Scientist: The target is the flagellar assembly factor FliW from Aneurinibacillus.

Target sequence: MMRTLQTSLFGEITYSTEEIYVFEEGIPGFSNLKEFIFLKVEDSPFTVMHAVAEDTYFFLIDPFERYGKYEFSLNQSAREKLGAEKREDILCYAIVVLREPLMDSTANLSAPIIINRETRRGLQFILEQSPYSVRTPLFRVEKTAEQEAEKR

Starting minibinder: MRVERRNADDLISEEDFELFVEIMRAFARLYLKNGEEEELSEEFEYGGHEYKYRLFKEGDEFVFILERIR

Computed backbone of the complex, before any changes:
Amino acid sequence: MMRTLQTSLFGEITYSTEEIYVFEEGIPGFSNLKEFIFLKVEDSPFTVMHAVAEDTYFFLIDPFERYGKYEFSLNQSAREKLGAEKREDILCYAIVVLREPLMDSTANLSAPIIINRETRRGLQFILEQSPYSVRTPLFRVEKTAEQEAEKR
Amino acid sequence: MRVERRNADDLISEEDFELFVEIMRAFARLYLKNGEEEELSEEFEYGGHEYKYRLFKEGDEFVFILERIR
């Protein structure tokens, strides 16, 4: 079944109901939004996770491409909620917050978005006690001092 | 999309610059092609220097200019 959606990013779009991913519990802060479509932005690192019920969306990137040491395991509960049978059906994204200035933009590596393209289920998986930040820099801004001197 | 650097040879690591260009392609498609914005621009600081970018449409082509101001 085909539907239309009015979006600020893409204008009016048409999508099949078979493209909908169901987030049974929504995502934190947006628990009322449970149905999303995933729209790739051509020639860019972004996929957009767009609600079907309203003009609410999130920019996503592939965190494994940008952060070479990024890794985690799904627990049993998450695998059951996703209906995960094959690893190849699982896709992982990080939500990006685009900021002004753009160089201050961040990715949430602490709570990736996980979907199963076979079952069309999704969830936001919170990595407890991980070394990853909700505000990991997207750019490696640099050299000058503050560098961080890293607060250890 | 046409990309120009002005006075910005030591600006951003090549990895960061490539990401910046990729994001600008997305912005051109999302905000200039699909929206009503005619130009995006922003001043920012990187490595102790000040920069400005401009992203706009010129005819049928998108143009991204990155310039070191200071």

Colleague: All structures and binding effects here come from computer models, not measurements.

Scientist: What happens when the binder takes p.Ile23Trp, p.Gly47His and p.Gly48Tyr? Ile23, on helix 1, rests against target Phe46, Leu102 and Phe139, while both loop glycines make little or no contact.

Colleague: This mutant is predicted to bind far worse. Trp23 reaches target Ile61, Val96 and Leu98 but leaves Leu102 and Phe139, and neither loop residue engages. The ring may be too bulky, though replacing flexible glycines could also strain the loop.

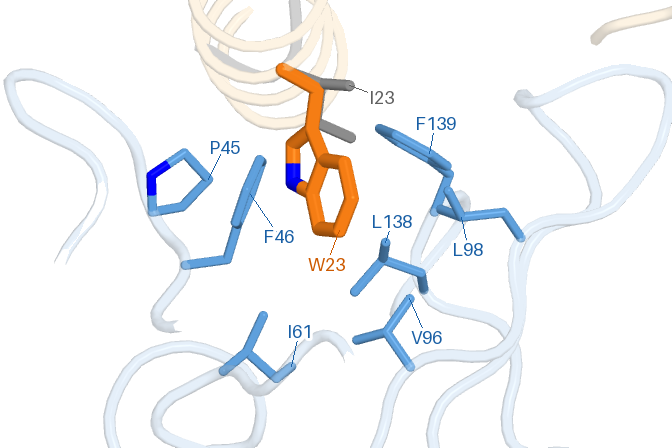
Binder p.Ile23Trp near target Phe46, Leu98 and Phe139, with the old side chain gray, the new one orange and target residues blue. Here and below, any dashes link polar atoms that lie close in one sampled model; the discussion ignores those that don't recur across predictions.

Scientist: Back on the starting baseline, what about p.Asp16Glu, p.Tyr31Leu and p.Glu42Thr? On helix 1, Asp16 touches target Phe139 and Arg140, and Tyr31 touches target Leu9. Glu42, on strand 2, hydrogen-bonds to the backbone of target Leu102.

Colleague: The predicted effect is strongly negative. Glu16 forms salt bridges with target Arg66 and Arg140 but leaves Phe139, Leu31 only grazes the target, and Thr42 loses the hydrogen bond. Those losses may outweigh the new charge pairs.

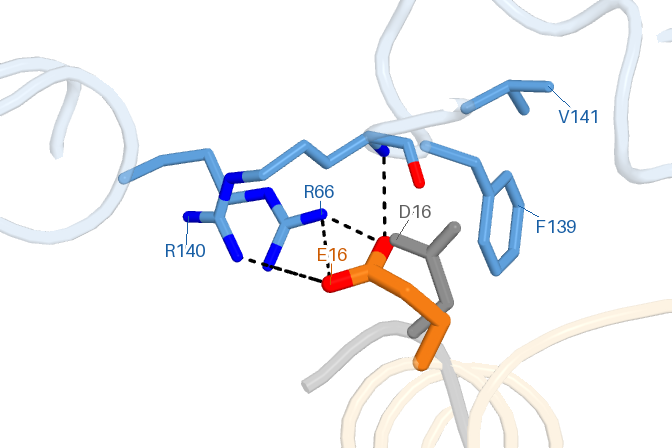
Binder p.Asp16Glu beside target Arg66, Phe139 and Arg140.

Scientist: And p.Glu22Tyr, p.Arg25Ala and p.Phe44Tyr? Glu22 touches target Pro45 and pairs with Arg66, Arg25 brushes target Asp43, and Phe44, on strand 2, covers target Pro101 and Met103.

Colleague: They are expected to hurt a great deal. Tyr22 keeps the proline contact but cannot form the salt bridge, Ala25 makes no lasting contact, and Tyr44 leaves target Met103. Lost charge pairing and poorer packing could both contribute.

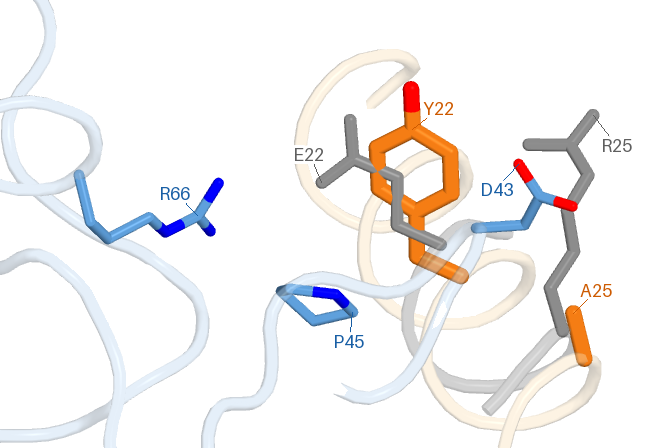
Binder p.Glu22Tyr and p.Arg25Ala with target Asp43, Pro45 and Arg66.

Scientist: What does p.Ile23Thr do alone, where isoleucine meets target Phe46, Leu102 and Phe139?

Colleague: Predicted binding is about the same, and the baseline stays. Thr23 keeps the first two contacts, and new polar contacts appear elsewhere. Threonine branches like isoleucine, which may preserve enough of the fit.

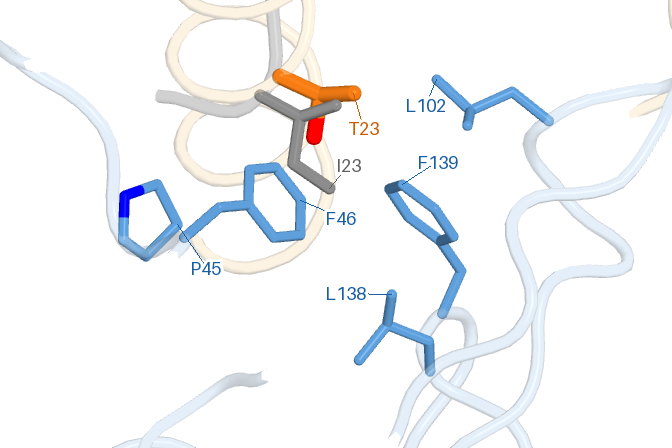
Binder p.Ile23Thr among target Phe46, Leu102 and Phe139.

Scientist: How about p.Glu22Pro, p.Ile23Tyr and p.Arg25Lys, at the helix positions facing target Arg66, Phe46 and Asp43, respectively?

Colleague: The mutant is predicted to bind much more weakly. The binder shifts, Pro22 loses the salt bridge, and Asp16 lets go of target Phe139 and Arg140. Proline can disrupt a helix and tyrosine may crowd the interface, but their effects aren't separable.

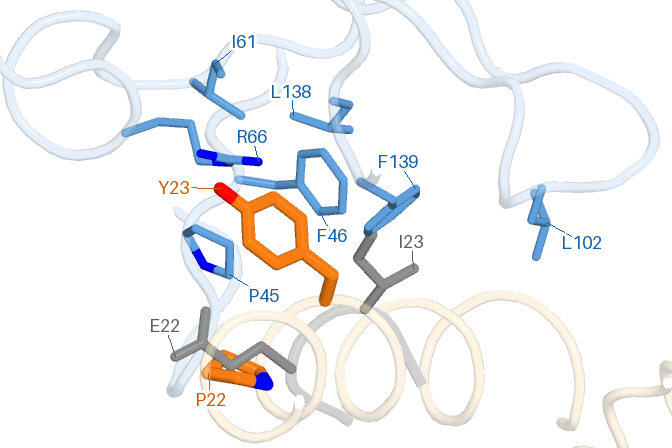
Binder p.Ile23Tyr and p.Glu22Pro near target Pro45, Phe46 and Arg66.

Scientist: Binder Glu42 bonds to the backbone of target Leu102 but sits near the like-charged Glu100. What does p.Glu42Gln do?

Colleague: It is expected to leave affinity roughly unchanged, so it isn't kept. Gln42 retains the hydrogen bond and the packing while removing the charge. Apparently that repulsion costs little.

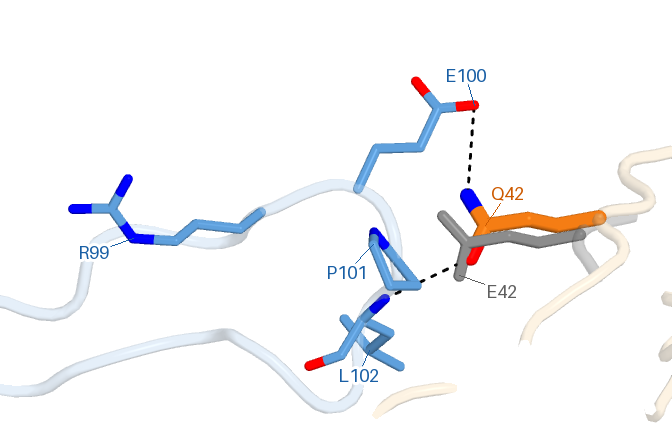
Binder p.Glu42Gln beside target Glu100, Pro101 and Leu102.

Scientist: What of p.Leu30Ile, p.Phe44Trp and p.Tyr46Ile? Leu30, on helix 1, contacts target Leu9, Phe10, Val41 and Phe59. On strand 2, Phe44 meets target Pro101 and Met103, and Tyr46 meets target Met103 and Val141.

Colleague: The predicted effect is neutral, and the baseline stands. Ile30 keeps only target Leu9 and Phe10, Trp44 keeps both partners, and Ile46 keeps Val141. Binder Leu11 and Ile12 pick up target Met103, perhaps compensating.

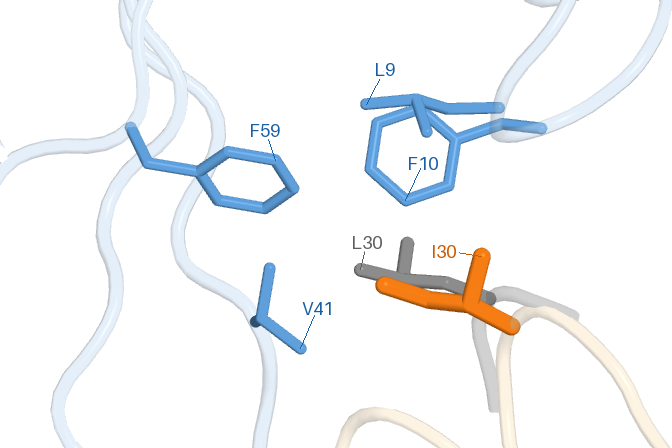
Binder p.Leu30Ile with target Leu9, Phe10, Val41 and Phe59.

Scientist: And p.Phe20Leu? That helix 1 ring lies against target Leu102, Met103 and Phe139.

Colleague: This one is predicted to bind better and becomes the baseline. Leu20 keeps target Met103 and Phe139, and binder Leu19 gains target Pro45. A smaller hydrophobic side chain may let the helix settle more comfortably, even without touching target Leu102.

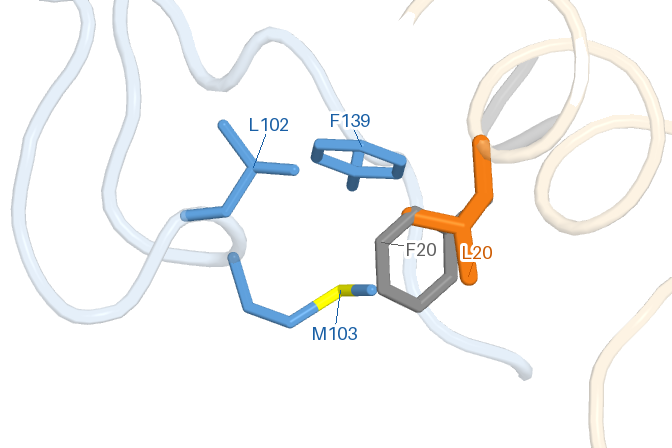
Binder p.Phe20Leu against target Leu102, Met103 and Phe139.

Scientist: With Leu20 in place, what do p.Asp16Gly, p.Leu30Glu and p.Phe44His do? Asp16 now pairs with target Arg66 and bonds to the backbone of Arg140 and Val141. Leu30 sits on target Leu9, Phe10 and Phe59, and Phe44 on target Met103.

Colleague: Affinity is expected to drop sharply. No reliable binding arrangement emerges, so new contacts can't be read. Removing a polar anchor and putting a charge on a hydrophobic patch are both plausible causes.

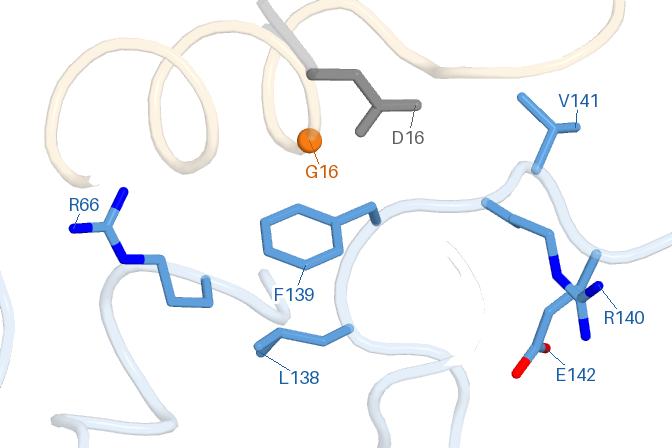
Binder p.Asp16Gly with target Arg66, Arg140 and Val141.

Scientist: Consider p.Leu19Met, p.Leu20Phe and p.Leu30Ala. Leu19 touches target Pro45, Arg66, Leu138 and Phe139, Leu20 touches target Met103 and Phe139, and Leu30 covers the patch around target Phe10.

Colleague: Together they are expected to hurt badly. The binder moves, and although Met19 and Phe20 add contacts, Ala30 hardly reaches the target. Phe20 undoes the earlier gain, and alanine probably leaves its patch underfilled.

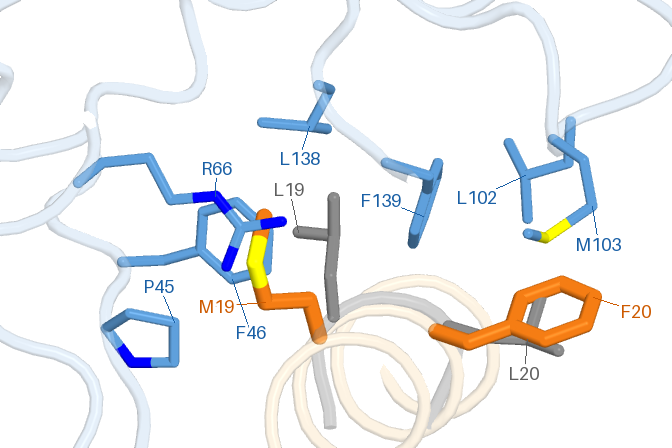
Binder p.Leu19Met and p.Leu20Phe near target Pro45, Met103 and Phe139, with the old binder laid onto the new pose.

Scientist: What about p.Glu15Gln, p.Leu19Lys and p.Glu45Gln? Glu15, on helix 1, pairs with target Arg66 and Arg140, Leu19 rests between target Arg66 and Leu138, and Glu45 skims target Met103.

Colleague: The mutant is predicted to bind far worse, and its placement is uncertain. Removing an acid and adding a lysine near the target's arginines likely works against both charge pairing and hydrophobic packing.

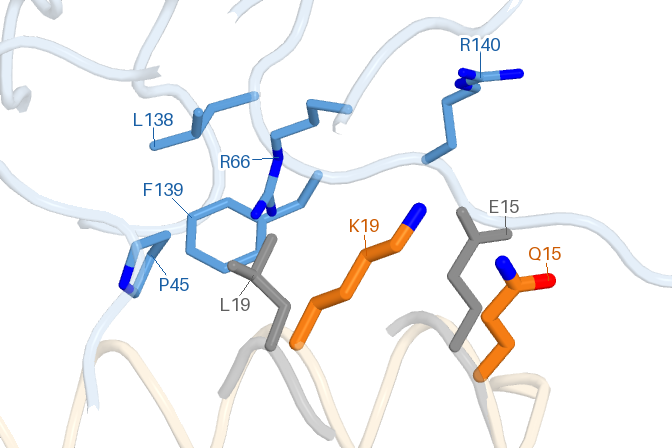
Binder p.Leu19Lys and p.Glu15Gln near target Arg66, Leu138 and Arg140.

Scientist: What does p.Phe44Tyr do by itself, where the ring now touches just target Met103?

Colleague: It is predicted to bind more weakly. Tyr44 touches both target Pro101 and Met103, while binder Ile23 loses target Leu102. The contacts don't clearly explain it. Since tryptophan was tolerated in combination, I suspect the hydroxyl more than size.

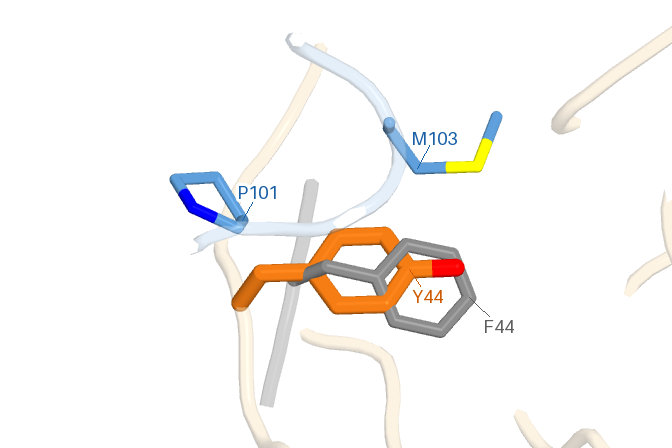
Binder p.Phe44Tyr beside target Pro101 and Met103.

Scientist: And p.Ser13Tyr, p.Asp16Glu and p.Tyr46Arg? Ser13 is a loop residue with no regular partner, Asp16 holds target Arg66 and the backbone of Arg140 and Val141, and Tyr46 covers target Met103 and Val141.

Colleague: The predicted effect is negative. Tyr13 reaches target Arg140, Lys143 and Gln147, and Arg46 pairs with target Asp104 but leaves Val141. Glu16 bridges both target arginines yet loses its backbone hydrogen bonds, which may matter more than the additions.

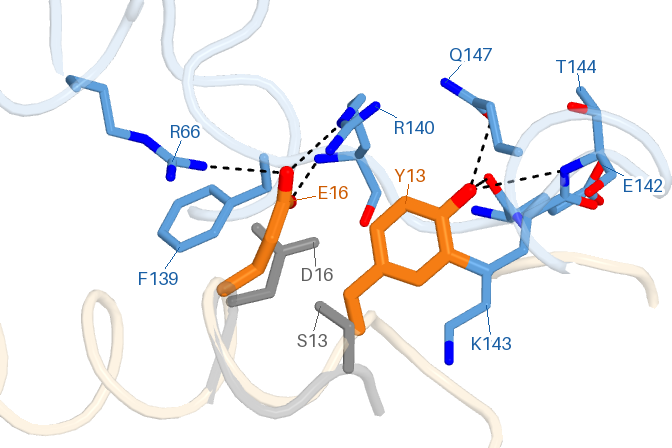
Binder p.Asp16Glu and p.Ser13Tyr with target Arg66, Arg140, Lys143 and Gln147.

Scientist: How do p.Leu19Met, p.Glu45Ala and p.Tyr46Asn fare? Leu19's partners include target Pro45 and Phe139, Glu45 is only marginally in contact, and Tyr46 spans target Met103 and Val141.

Colleague: They are expected to reduce affinity greatly. Met19 loses target Pro45 and Phe139, Ala45 has no partner, and Asn46 keeps only target Val141. Thinner hydrophobic packing on both helix and strand is a likely explanation.

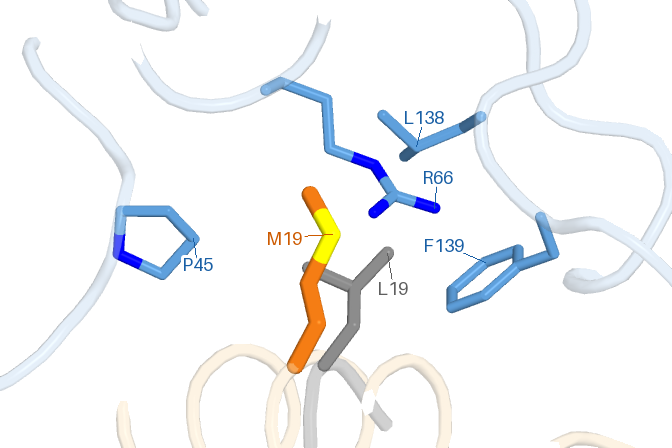
Binder p.Leu19Met among target Pro45, Arg66, Leu138 and Phe139.

Scientist: What about p.Asp16Glu with p.Ile23Leu and p.Ala26Val? Asp16 grips the target around Arg140, Ile23 meets target Phe46, Leu102 and Phe139, and Ala26 sits against target Phe46.

Colleague: Binding is predicted to be much worse. The binder repositions, Glu16 and Leu23 both leave target Phe139, and Val26 meets target Leu9 and Phe59 instead of Phe46. The altered side-chain shapes may push the helix out of its seat.

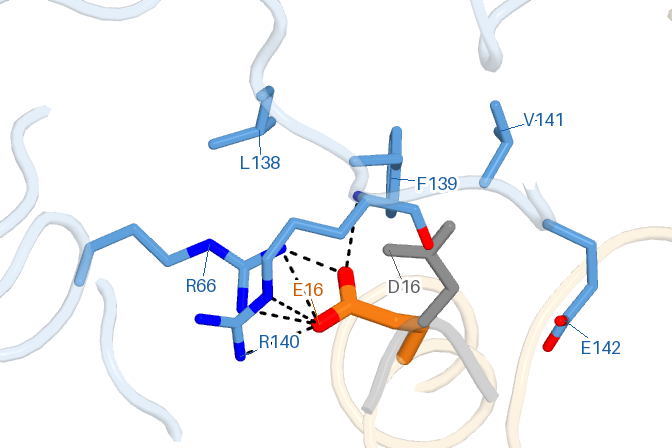
Binder p.Asp16Glu near target Arg66, Phe139 and Arg140.

Scientist: And p.Leu19Gln, p.Glu22Val and p.Tyr31Val? Leu19 lies on target Leu138 and Phe139, Glu22 on target Pro45, and Tyr31 on target Leu9.

Colleague: The predicted effect is severely negative, with no dependable model of the complex. Glutamine brings polarity to a largely hydrophobic site, and valines favor helices poorly, so several causes are possible.

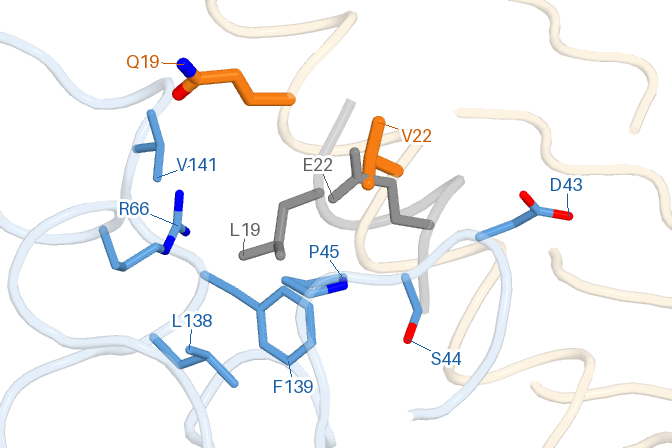
Binder p.Leu19Gln and p.Glu22Val near target Pro45, Leu138 and Phe139.

Scientist: What follows from p.Leu30Met, p.Glu42Val and p.Tyr46Trp? Leu30 contacts target Leu9, Phe10 and Phe59, Glu42 bonds to target Leu102, and Tyr46 touches target Met103 and Val141.

Colleague: This mutant is predicted to bind far more weakly. Met30 keeps its partners, Trp46 trades target Val141 for Glu142, and Val42 disengages. Like threonine, and unlike glutamine, valine loses the hydrogen bond, which suggests that bond matters.

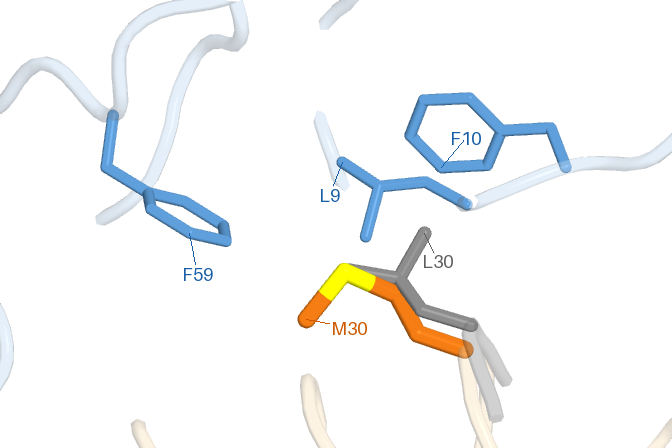
Binder p.Leu30Met against target Leu9, Phe10 and Phe59.

Scientist: What of p.Glu15Asp, p.Leu19Phe and p.Tyr53Trp? Glu15 pairs with target Arg66 and Arg140, Leu19 touches target Pro45, Arg66, Leu138 and Phe139, and Tyr53, on strand 3, has no consistent contact.

Colleague: They are expected to enhance affinity, and all three join the baseline. Asp15 keeps the salt bridge to target Arg66, Phe19 keeps all of leucine's partners, and Trp53 reaches target Leu102. The larger rings may fill the interface better, although no substitution can be credited alone.

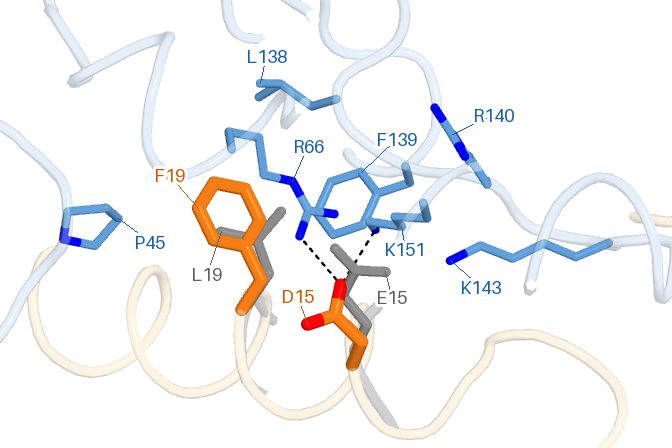
Binder p.Leu19Phe and p.Glu15Asp with target Pro45, Arg66, Leu138 and Phe139.

Scientist: On that baseline, what does p.Ala26Gly do to the helix position resting on target Phe46?

Colleague: Predicted binding hardly changes, so alanine stays. Gly26 only brushes target Val41 and Ser44, while binder Phe27 takes up target Phe46, perhaps making up for the missing methyl group.

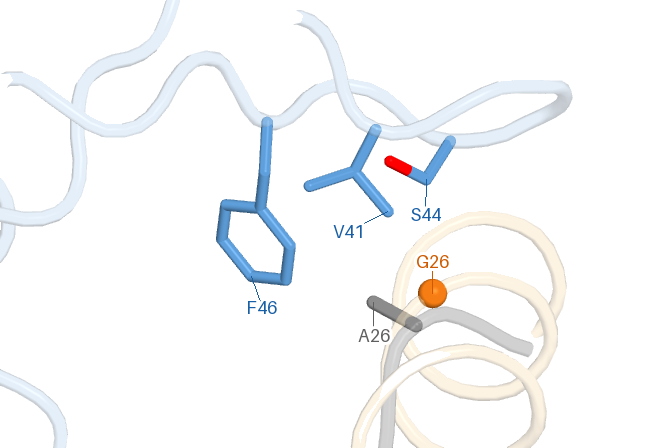
Binder p.Ala26Gly near target Val41, Ser44 and Phe46.

Scientist: Which design comes out best overall?

Colleague: The one carrying p.Glu15Asp, p.Leu19Phe, p.Phe20Leu and p.Tyr53Trp. It is predicted to bind better than the start, with a confidently modelled interface.

Final sequence: MRVERRNADDLISEDDFEFLVEIMRAFARLYLKNGEEEELSEEFEYGGHEYKWRLFKEGDEFVFILERIR

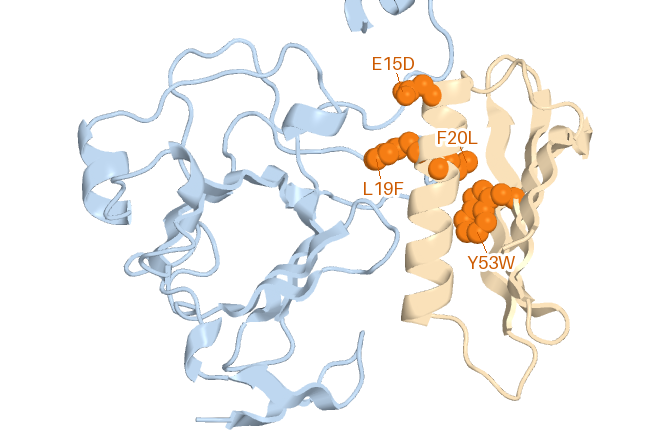
The whole final complex, with the target pale blue, the binder pale orange and side chains that differ from the start as orange spheres.

Scientist: So what does this target want from a binder?

Colleague: The predictions favor a hydrophobic helix face with charged edges. Binder Phe19, Leu20, Ile23 and Phe27 cover the surface formed by target Pro45, Phe46, Leu98, Leu102, Leu138 and Phe139, while Leu30 and Tyr31 cover the patch around target Leu9 and Phe10. Leucine is preferred to phenylalanine at binder position 20. A compact, branched residue suits 23, a small one suits 26, and a medium hydrophobic one suits 30.

At the edges, binder Asp15 and Asp16 pair with target Arg66, Asp16 also bonds to the backbone of target Arg140, and Arg29 pairs with target Asp43. On the strands, the models favor glutamate or glutamine at 42 to reach the backbone of target Leu102, and hydrophobic side chains at 44, 46 and possibly 53.

They disfavor tyrosine at 44. On weaker evidence, from combined substitutions, they also argue against glutamate or glycine at 16, methionine or polar residues at 19, proline at 22, large rings at 23, alanine or glutamate at 30, and short side chains at 42.